The target is an archaeal HTH hxlR-type domain-containing protein: MVPHSHGNGVCNCPIETSMVHIGRKWSINILRDLFSGRKRFKDFLDANPKLSTKMLSARLKELERDRFIEKKVVSTTPLIAEYGLTQKGRALDRILYELSVFSINHCCDEVGRLTPAQKEKALSEVREMLGL

The starting design is a 94-residue minibinder: SSEEKEELLRLVRENLRRLREAAKNYPADSPAGKGLRMLAGVLELIINFAEEGREFPIDIFADIIEKAIEALEEHAGDDENVRRAVAFVKRLMQ

Modelled complex:
Amino acid sequence: MVPHSHGNGVCNCPIETSMVHIGRKWSINILRDLFSGRKRFKDFLDANPKLSTKMLSARLKELERDRFIEKKVVSTTPLIAEYGLTQKGRALDRILYELSVFSINHCCDEVGRLTPAQKEKALSEVREMLGL
Amino acid sequence: SSEEKEELLRLVRENLRRLREAAKNYPADSPAGKGLRMLAGVLELIINFAEEGREFPIDIFADIIEKAIEALEEHAGDDENVRRAVAFVKRLMQ
């Protein structure tokens, strides 16, 4: 429940409400990986070497409970389950893009060595991953 | 501990064997056959994760495991290998 201290008639704080879902450690990384085509539990571990199986399980359960992702068994011999973005999860594409715009323009180029062409190439790759 | 992990894997391999042996007695498309293969698949995942030094997150498959157990208790409840493997999997769920 969001505190009443700064309500706007739609919800108490839309930014804070969004952060409840995507602001937990690893949640954005997992969502990024799903957009890039990773689907299986091991894929997320391999993409994020410091991510423990316990933490990944908790984050996947939270994202599934909140309907950002869904799990589907695609084989039983061998047992294979795949995670995918729901329509709600895919709605995060613009947020991830804007995070990338910010990072590429203001965080990744701390010494000013990236040309406009290099920045645009990086952003184009992000758009392709996100399906934008 | 290392000793606890090795004992767990020994039990996992033993119960995987039980599930595979029991599966020979049920058509693959039967409720019991499907349940046996599902639980065997879960135990195989535990082994595969352990071979890479990783713990298997059994709770992500809780719904699937519970459905397989229900099918096995209804359709193969008298099979000793099934009963022992189901009991083991239930303990893993706790």

The site spans a helical patch of the target (Phe41, Lys42, Leu45, Thr53, Ser57, Lys61), neighbouring strands (Lys71, Val73, Ala81, Tyr83) and a loop (Thr76, Thr77, Leu79). The binder meets it with helices 2 and 3 and the loop between them. All structures and outcomes here are computed predictions, unverified by experiment. Each candidate is built on, and compared with, the best design so far, which we call the template.

The predicted outcome of G41M is a large loss of binding. Binder Gly41, in helix 2, only grazes target Leu79, and with methionine there the complex has no reliable arrangement. Glycine probably lets the helix approach the target loop more closely than a long side chain allows.

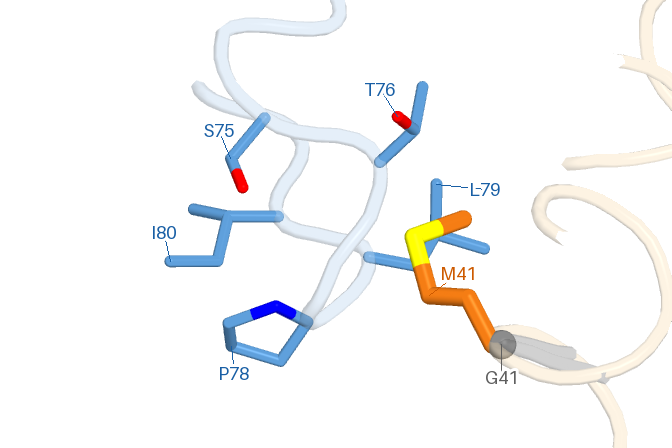
G41M is laid onto the template's pose near target Thr76, Pro78 and Leu79, with the old side chain gray, the new one orange and target residues blue. These views use one predicted model apiece and draw its polar contacts as dashes; the text follows the consensus of the predictions, so the two can differ.

Once P57I/I60R/F61V is in the sequence, affinity is expected to be much lower. In the template, binder Pro57 and Ile60 rest against target Phe41 and Ser57, while binder Phe61 covers target Leu79 and Ala81. The candidate finds no settled position. Losing the proline's rigidity, putting a charge into a packed spot and removing an aromatic ring could each be responsible.

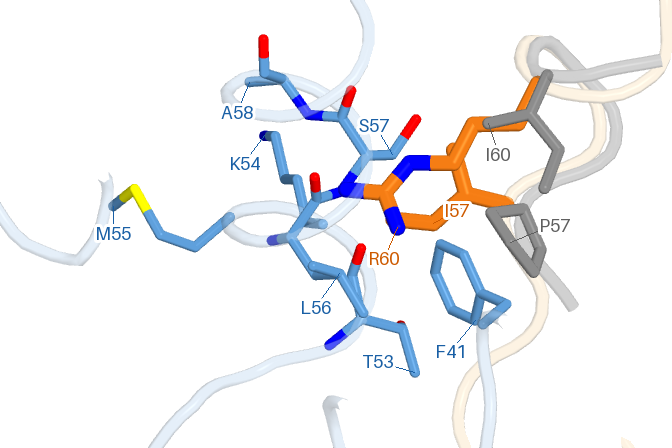
I60R and P57I are overlaid on the template's pose beside target Phe41, Thr53 and Ser57.

Relative to the template, M38Y/P57Y/D59F makes the modelled interaction weaker. Aromatic rings replace binder Met38, which lies against target Thr76 and Leu79, the loop proline, and binder Asp59, which hydrogen-bonds to target Ser57 and forms a salt bridge with Lys61. Phenylalanine can make neither polar interaction, but the docking is uncertain and no single mutation can be blamed.

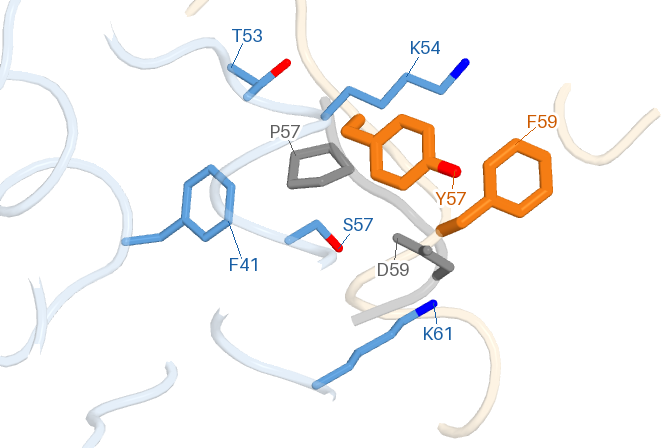
P57Y and D59F appear with target Phe41, Thr53, Ser57 and Lys61.

Following D59T, the binder is predicted to hold the target far less tightly. Threonine at this helix 3 position keeps a hydrogen-bonding group but gives up the charge that pairs with target Lys61, and no clear binding mode remains. The salt bridge is the likely loss, though threonine's branched side chain is also a poor helix former.

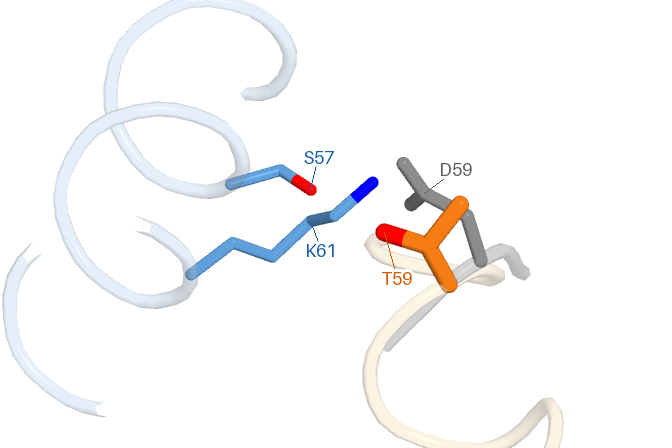
D59T is placed on the template's pose next to target Ser57 and Lys61.

The computed result of R37N is no real change in binding, so the template stays. Binder Arg37 in helix 2 leans on target Thr77, and asparagine does the same. This contact seems to need neither arginine's length nor its charge.

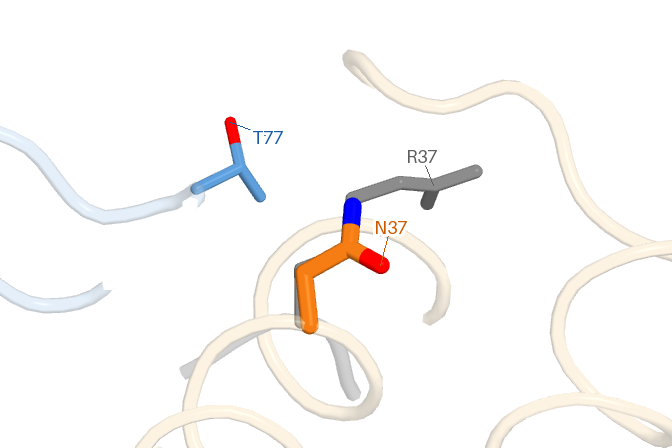
R37N is shown beside target Thr77.

With F49L in place, predicted affinity is lower. Binder Phe49 in helix 2 sits against target Phe41, and the leucine candidate cannot be placed with confidence. Leucine is still hydrophobic, which suggests that the broad, flat face of the ring matters too.

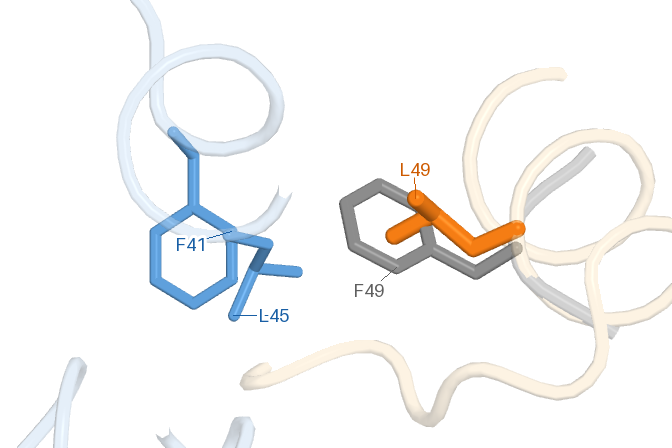
F49L is shown with target Phe41 and Leu45.

Compared with the template, G41F makes the predicted interaction much weaker. A bulky ring now occupies the point where the binder's glycine skims target Leu79, and the complex loses its defined geometry. As with methionine, lack of room is the natural reading.

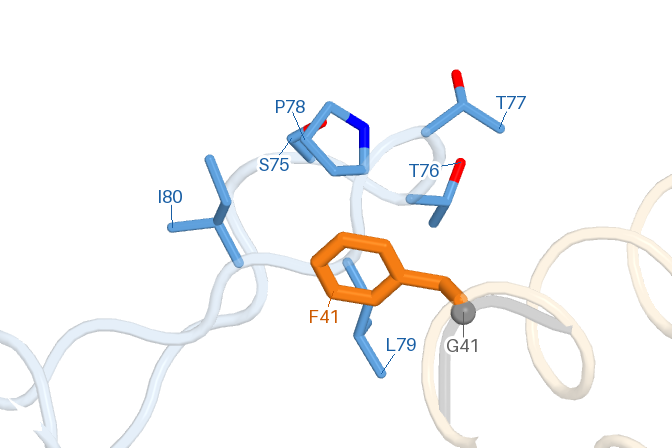
G41F is superimposed on the template's pose by the target segment from Ser75 to Ile80.

After L45F/N48E/R54K, the binder is expected to bind more tightly, and this candidate becomes the template. Binder Asn48 has no stable partner, whereas Glu48 forms a salt bridge with target Lys42. Binder Arg54 touches target Leu45 and pairs with Asp46, but also holds a positive charge close to Lys42. Its replacement, Lys54, merely brushes target Thr53. Binder Phe45 keeps leucine's contact with target Leu79, while binder Met38 loses its own. A better charge balance around Lys42 plausibly helps, though the mutations arrive together.

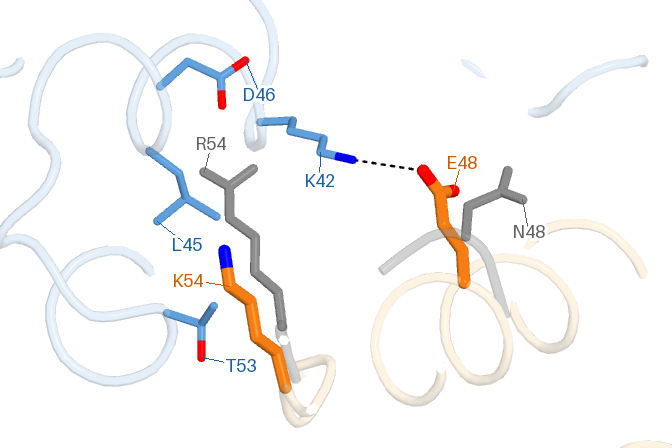
R54K and N48E are drawn among target Lys42, Leu45, Asp46 and Thr53.

The outcome of F45L is a predicted gain in binding, and the restored leucine is carried forward with Glu48 and Lys54. Either side chain contacts target Leu79, but with leucine, binder Val42 reaches it too, and binder Phe49 and Glu52 settle against target Lys42. Binder Arg37 and Pro57 ease away from target Thr77 and Ser57, respectively. The smaller residue seems to seat helix 2 better, so the previous gain likely comes from N48E, R54K or both.

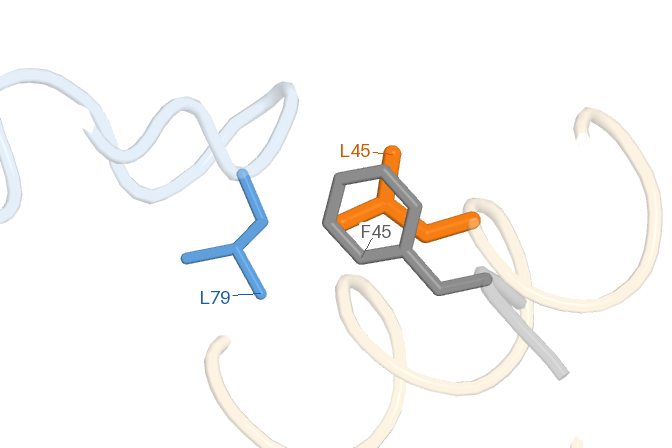
F45L is shown next to target Leu79.

Once M38F/F49V/I60S is introduced, computed affinity falls sharply. The template's Met38 touches target Thr76, its Phe49 lies across target Phe41 and Lys42, and its Ile60 meets target Phe41 and Ser57. The candidate has no dependable docking. Valine and serine would both strip nonpolar cover from Phe41, although a cost from M38F cannot be excluded.

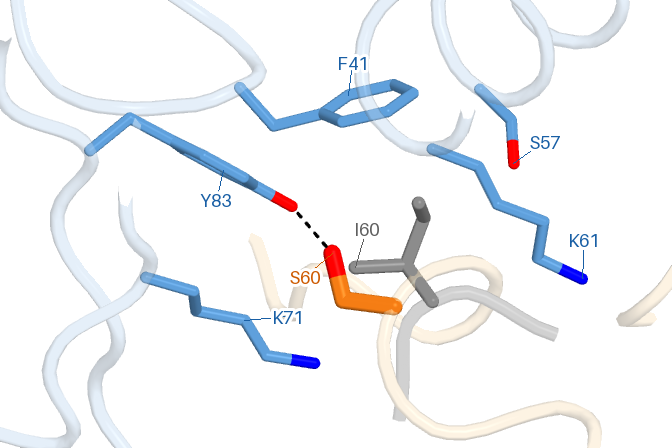
I60S appears among target Phe41, Ser57, Lys61, Lys71 and Tyr83.

Against the template, D59E weakens the modelled interaction. Binder Asp59 lies against target Lys61 and pairs with its charge, whereas Glu59 hydrogen-bonds to target Ser57 instead. Binder Pro57 regains Ser57, but target Lys42 loses its salt bridge to binder Glu48 and its packing with Phe49 and Glu52. One extra methylene appears to shift the whole binder, so reach matters here as well as charge.

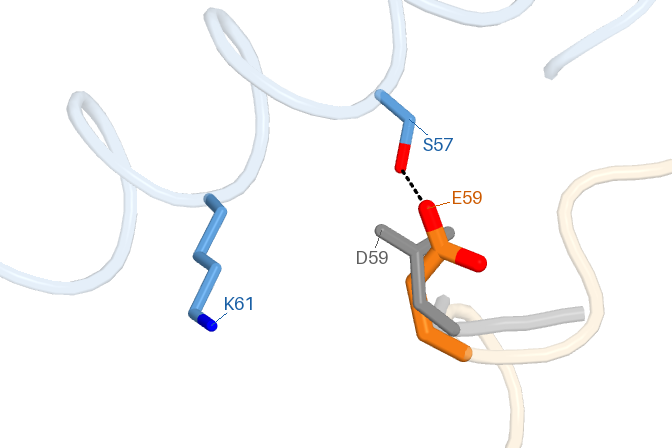
D59E is drawn with target Ser57 and Lys61.

Following L45K, the binder is predicted to bind far more weakly. Its Leu45 makes a leucine-to-leucine contact with target Leu79, and lysine leaves the complex poorly defined. Burying a charge against that nonpolar residue probably costs much more than fitting in the larger but still hydrophobic phenylalanine.

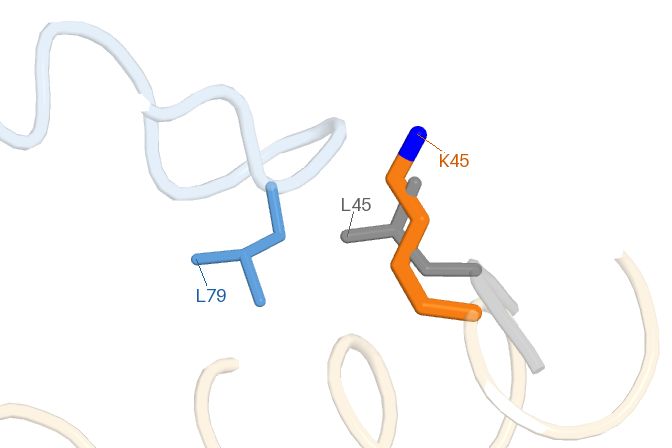
L45K is shown facing target Leu79.

The expected result of G41D/F49N/I60L is a large loss of binding. The candidate puts a carboxylate where glycine approaches target Leu79, swaps the ring on target Phe41 and Lys42 for a small amide, and changes the branching of binder residue 60. No trustworthy arrangement emerges. Earlier candidates make the first two mutations suspect, and the effect of I60L itself remains unknown.

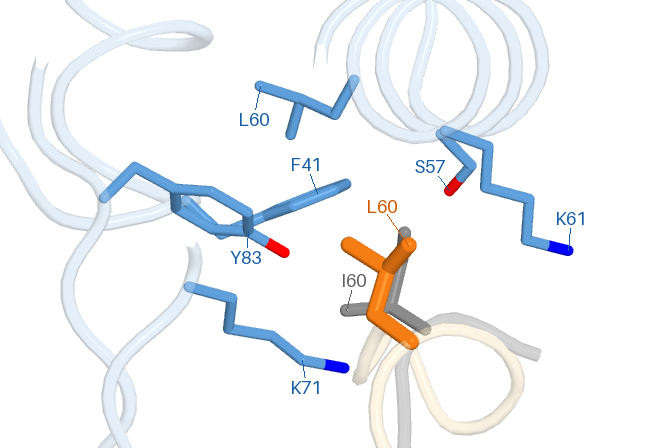
I60L appears with target Phe41, Ser57, Leu60, Lys71 and Tyr83.

With F49E in the sequence, modelled affinity is much lower. Binder Glu49 makes no lasting contact, even with target Lys42 nearby, and binder Glu48 and Glu52 both lose their salt bridges to that lysine. Binder Asp59 gains a hydrogen bond to target Ser57, but binder Asp63 comes near the like charge of target Glu64. The ring seems both to cover target Phe41 and to hold the neighbouring acids in position.

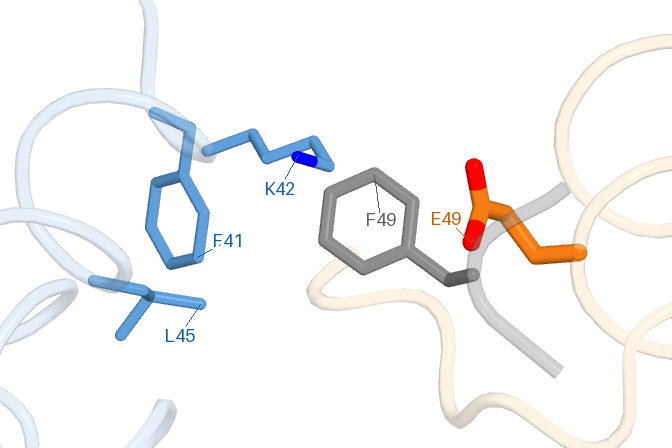
F49E is drawn beside target Phe41, Lys42 and Leu45.

Relative to the template, R37A/E52D/D59L makes the computed interaction far weaker. Binder Arg37 only skims target Thr76 and Thr77, but binder Glu52 and Asp59 form salt bridges with target Lys42 and Lys61, respectively. With one acid shortened and the other removed, the binder's placement becomes uncertain. D59T points to the loss of Asp59 as a likely cause, without clearing the other mutations.

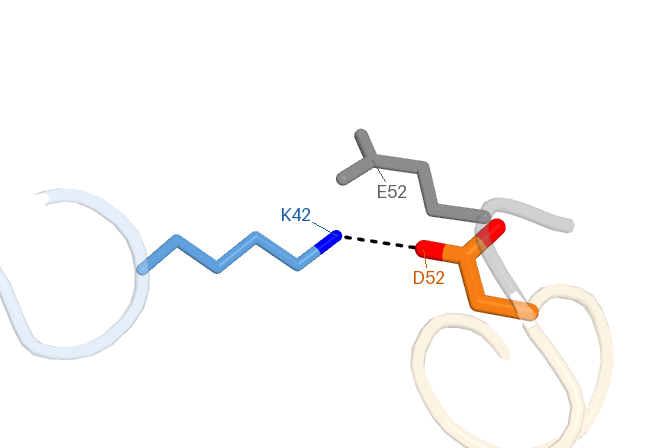
E52D is shown with target Lys42.

Following I64E, the binder is predicted to bind much more tightly, and the mutation is kept. Binder Ile64 in helix 3 rests on target Val73. Glutamate preserves that contact and adds a salt bridge to target Lys71, probably because its methylenes can lie on the valine while its carboxylate reaches the lysine. Elsewhere, binder Met38 moves from target Thr76 to Leu79, binder Phe49 and Lys54 close onto target Thr53, and binder Glu52 and Lys54 stop packing against target Lys42, though Glu52 keeps its salt bridge.

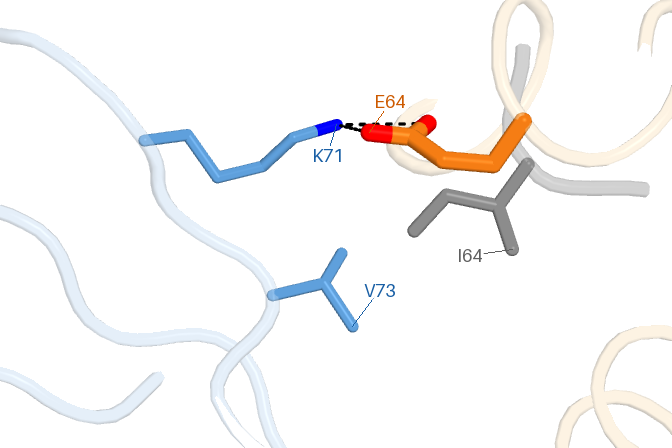
I64E is shown with target Lys71 and Val73.

The best design overall carries N48E/R54K/I64E and is predicted to bind far better than the start, with a confidently modelled interface: SSEEKEELLRLVRENLRRLREAAKNYPADSPAGKGLRMLAGVLELIIEFAEEGKEFPIDIFADEIEKAIEALEEHAGDDENVRRAVAFVKRLMQ

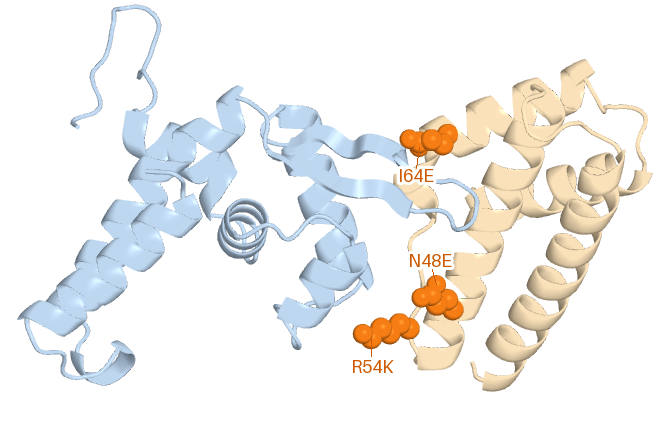
The whole final complex shows the target in pale blue and the binder in pale orange, with side chains that differ from the start as orange spheres.

For this target, the predictions favor close nonpolar packing flanked by acids that meet its lysines. Target Phe41 is best covered by an aromatic ring at binder position 49, alongside Pro57 and Ile60. Target Leu79 takes hydrophobic partners in binder Met38, Val42, Leu45 and Phe61, with leucine preferred to phenylalanine at 45 and glycine leaving room at 41. Pro57, Ile60 and Phe61 change only in combinations, so their individual requirements are less certain. Backbone hydrogen bonds link binder Glu55 and Ile60 to target Thr53 and Lys71.

Around this packing, the favored charges are binder Glu48 and Glu52 for target Lys42, the shorter Asp59 for target Lys61, and Glu64 for target Lys71. Lysine at binder position 54 accompanies Glu48, while position 37 tolerates asparagine. In the binder, the predictions argue against bulk at 41, a positive charge at 45, giving up the ring at 49, and lengthening or neutralizing the acid at 59.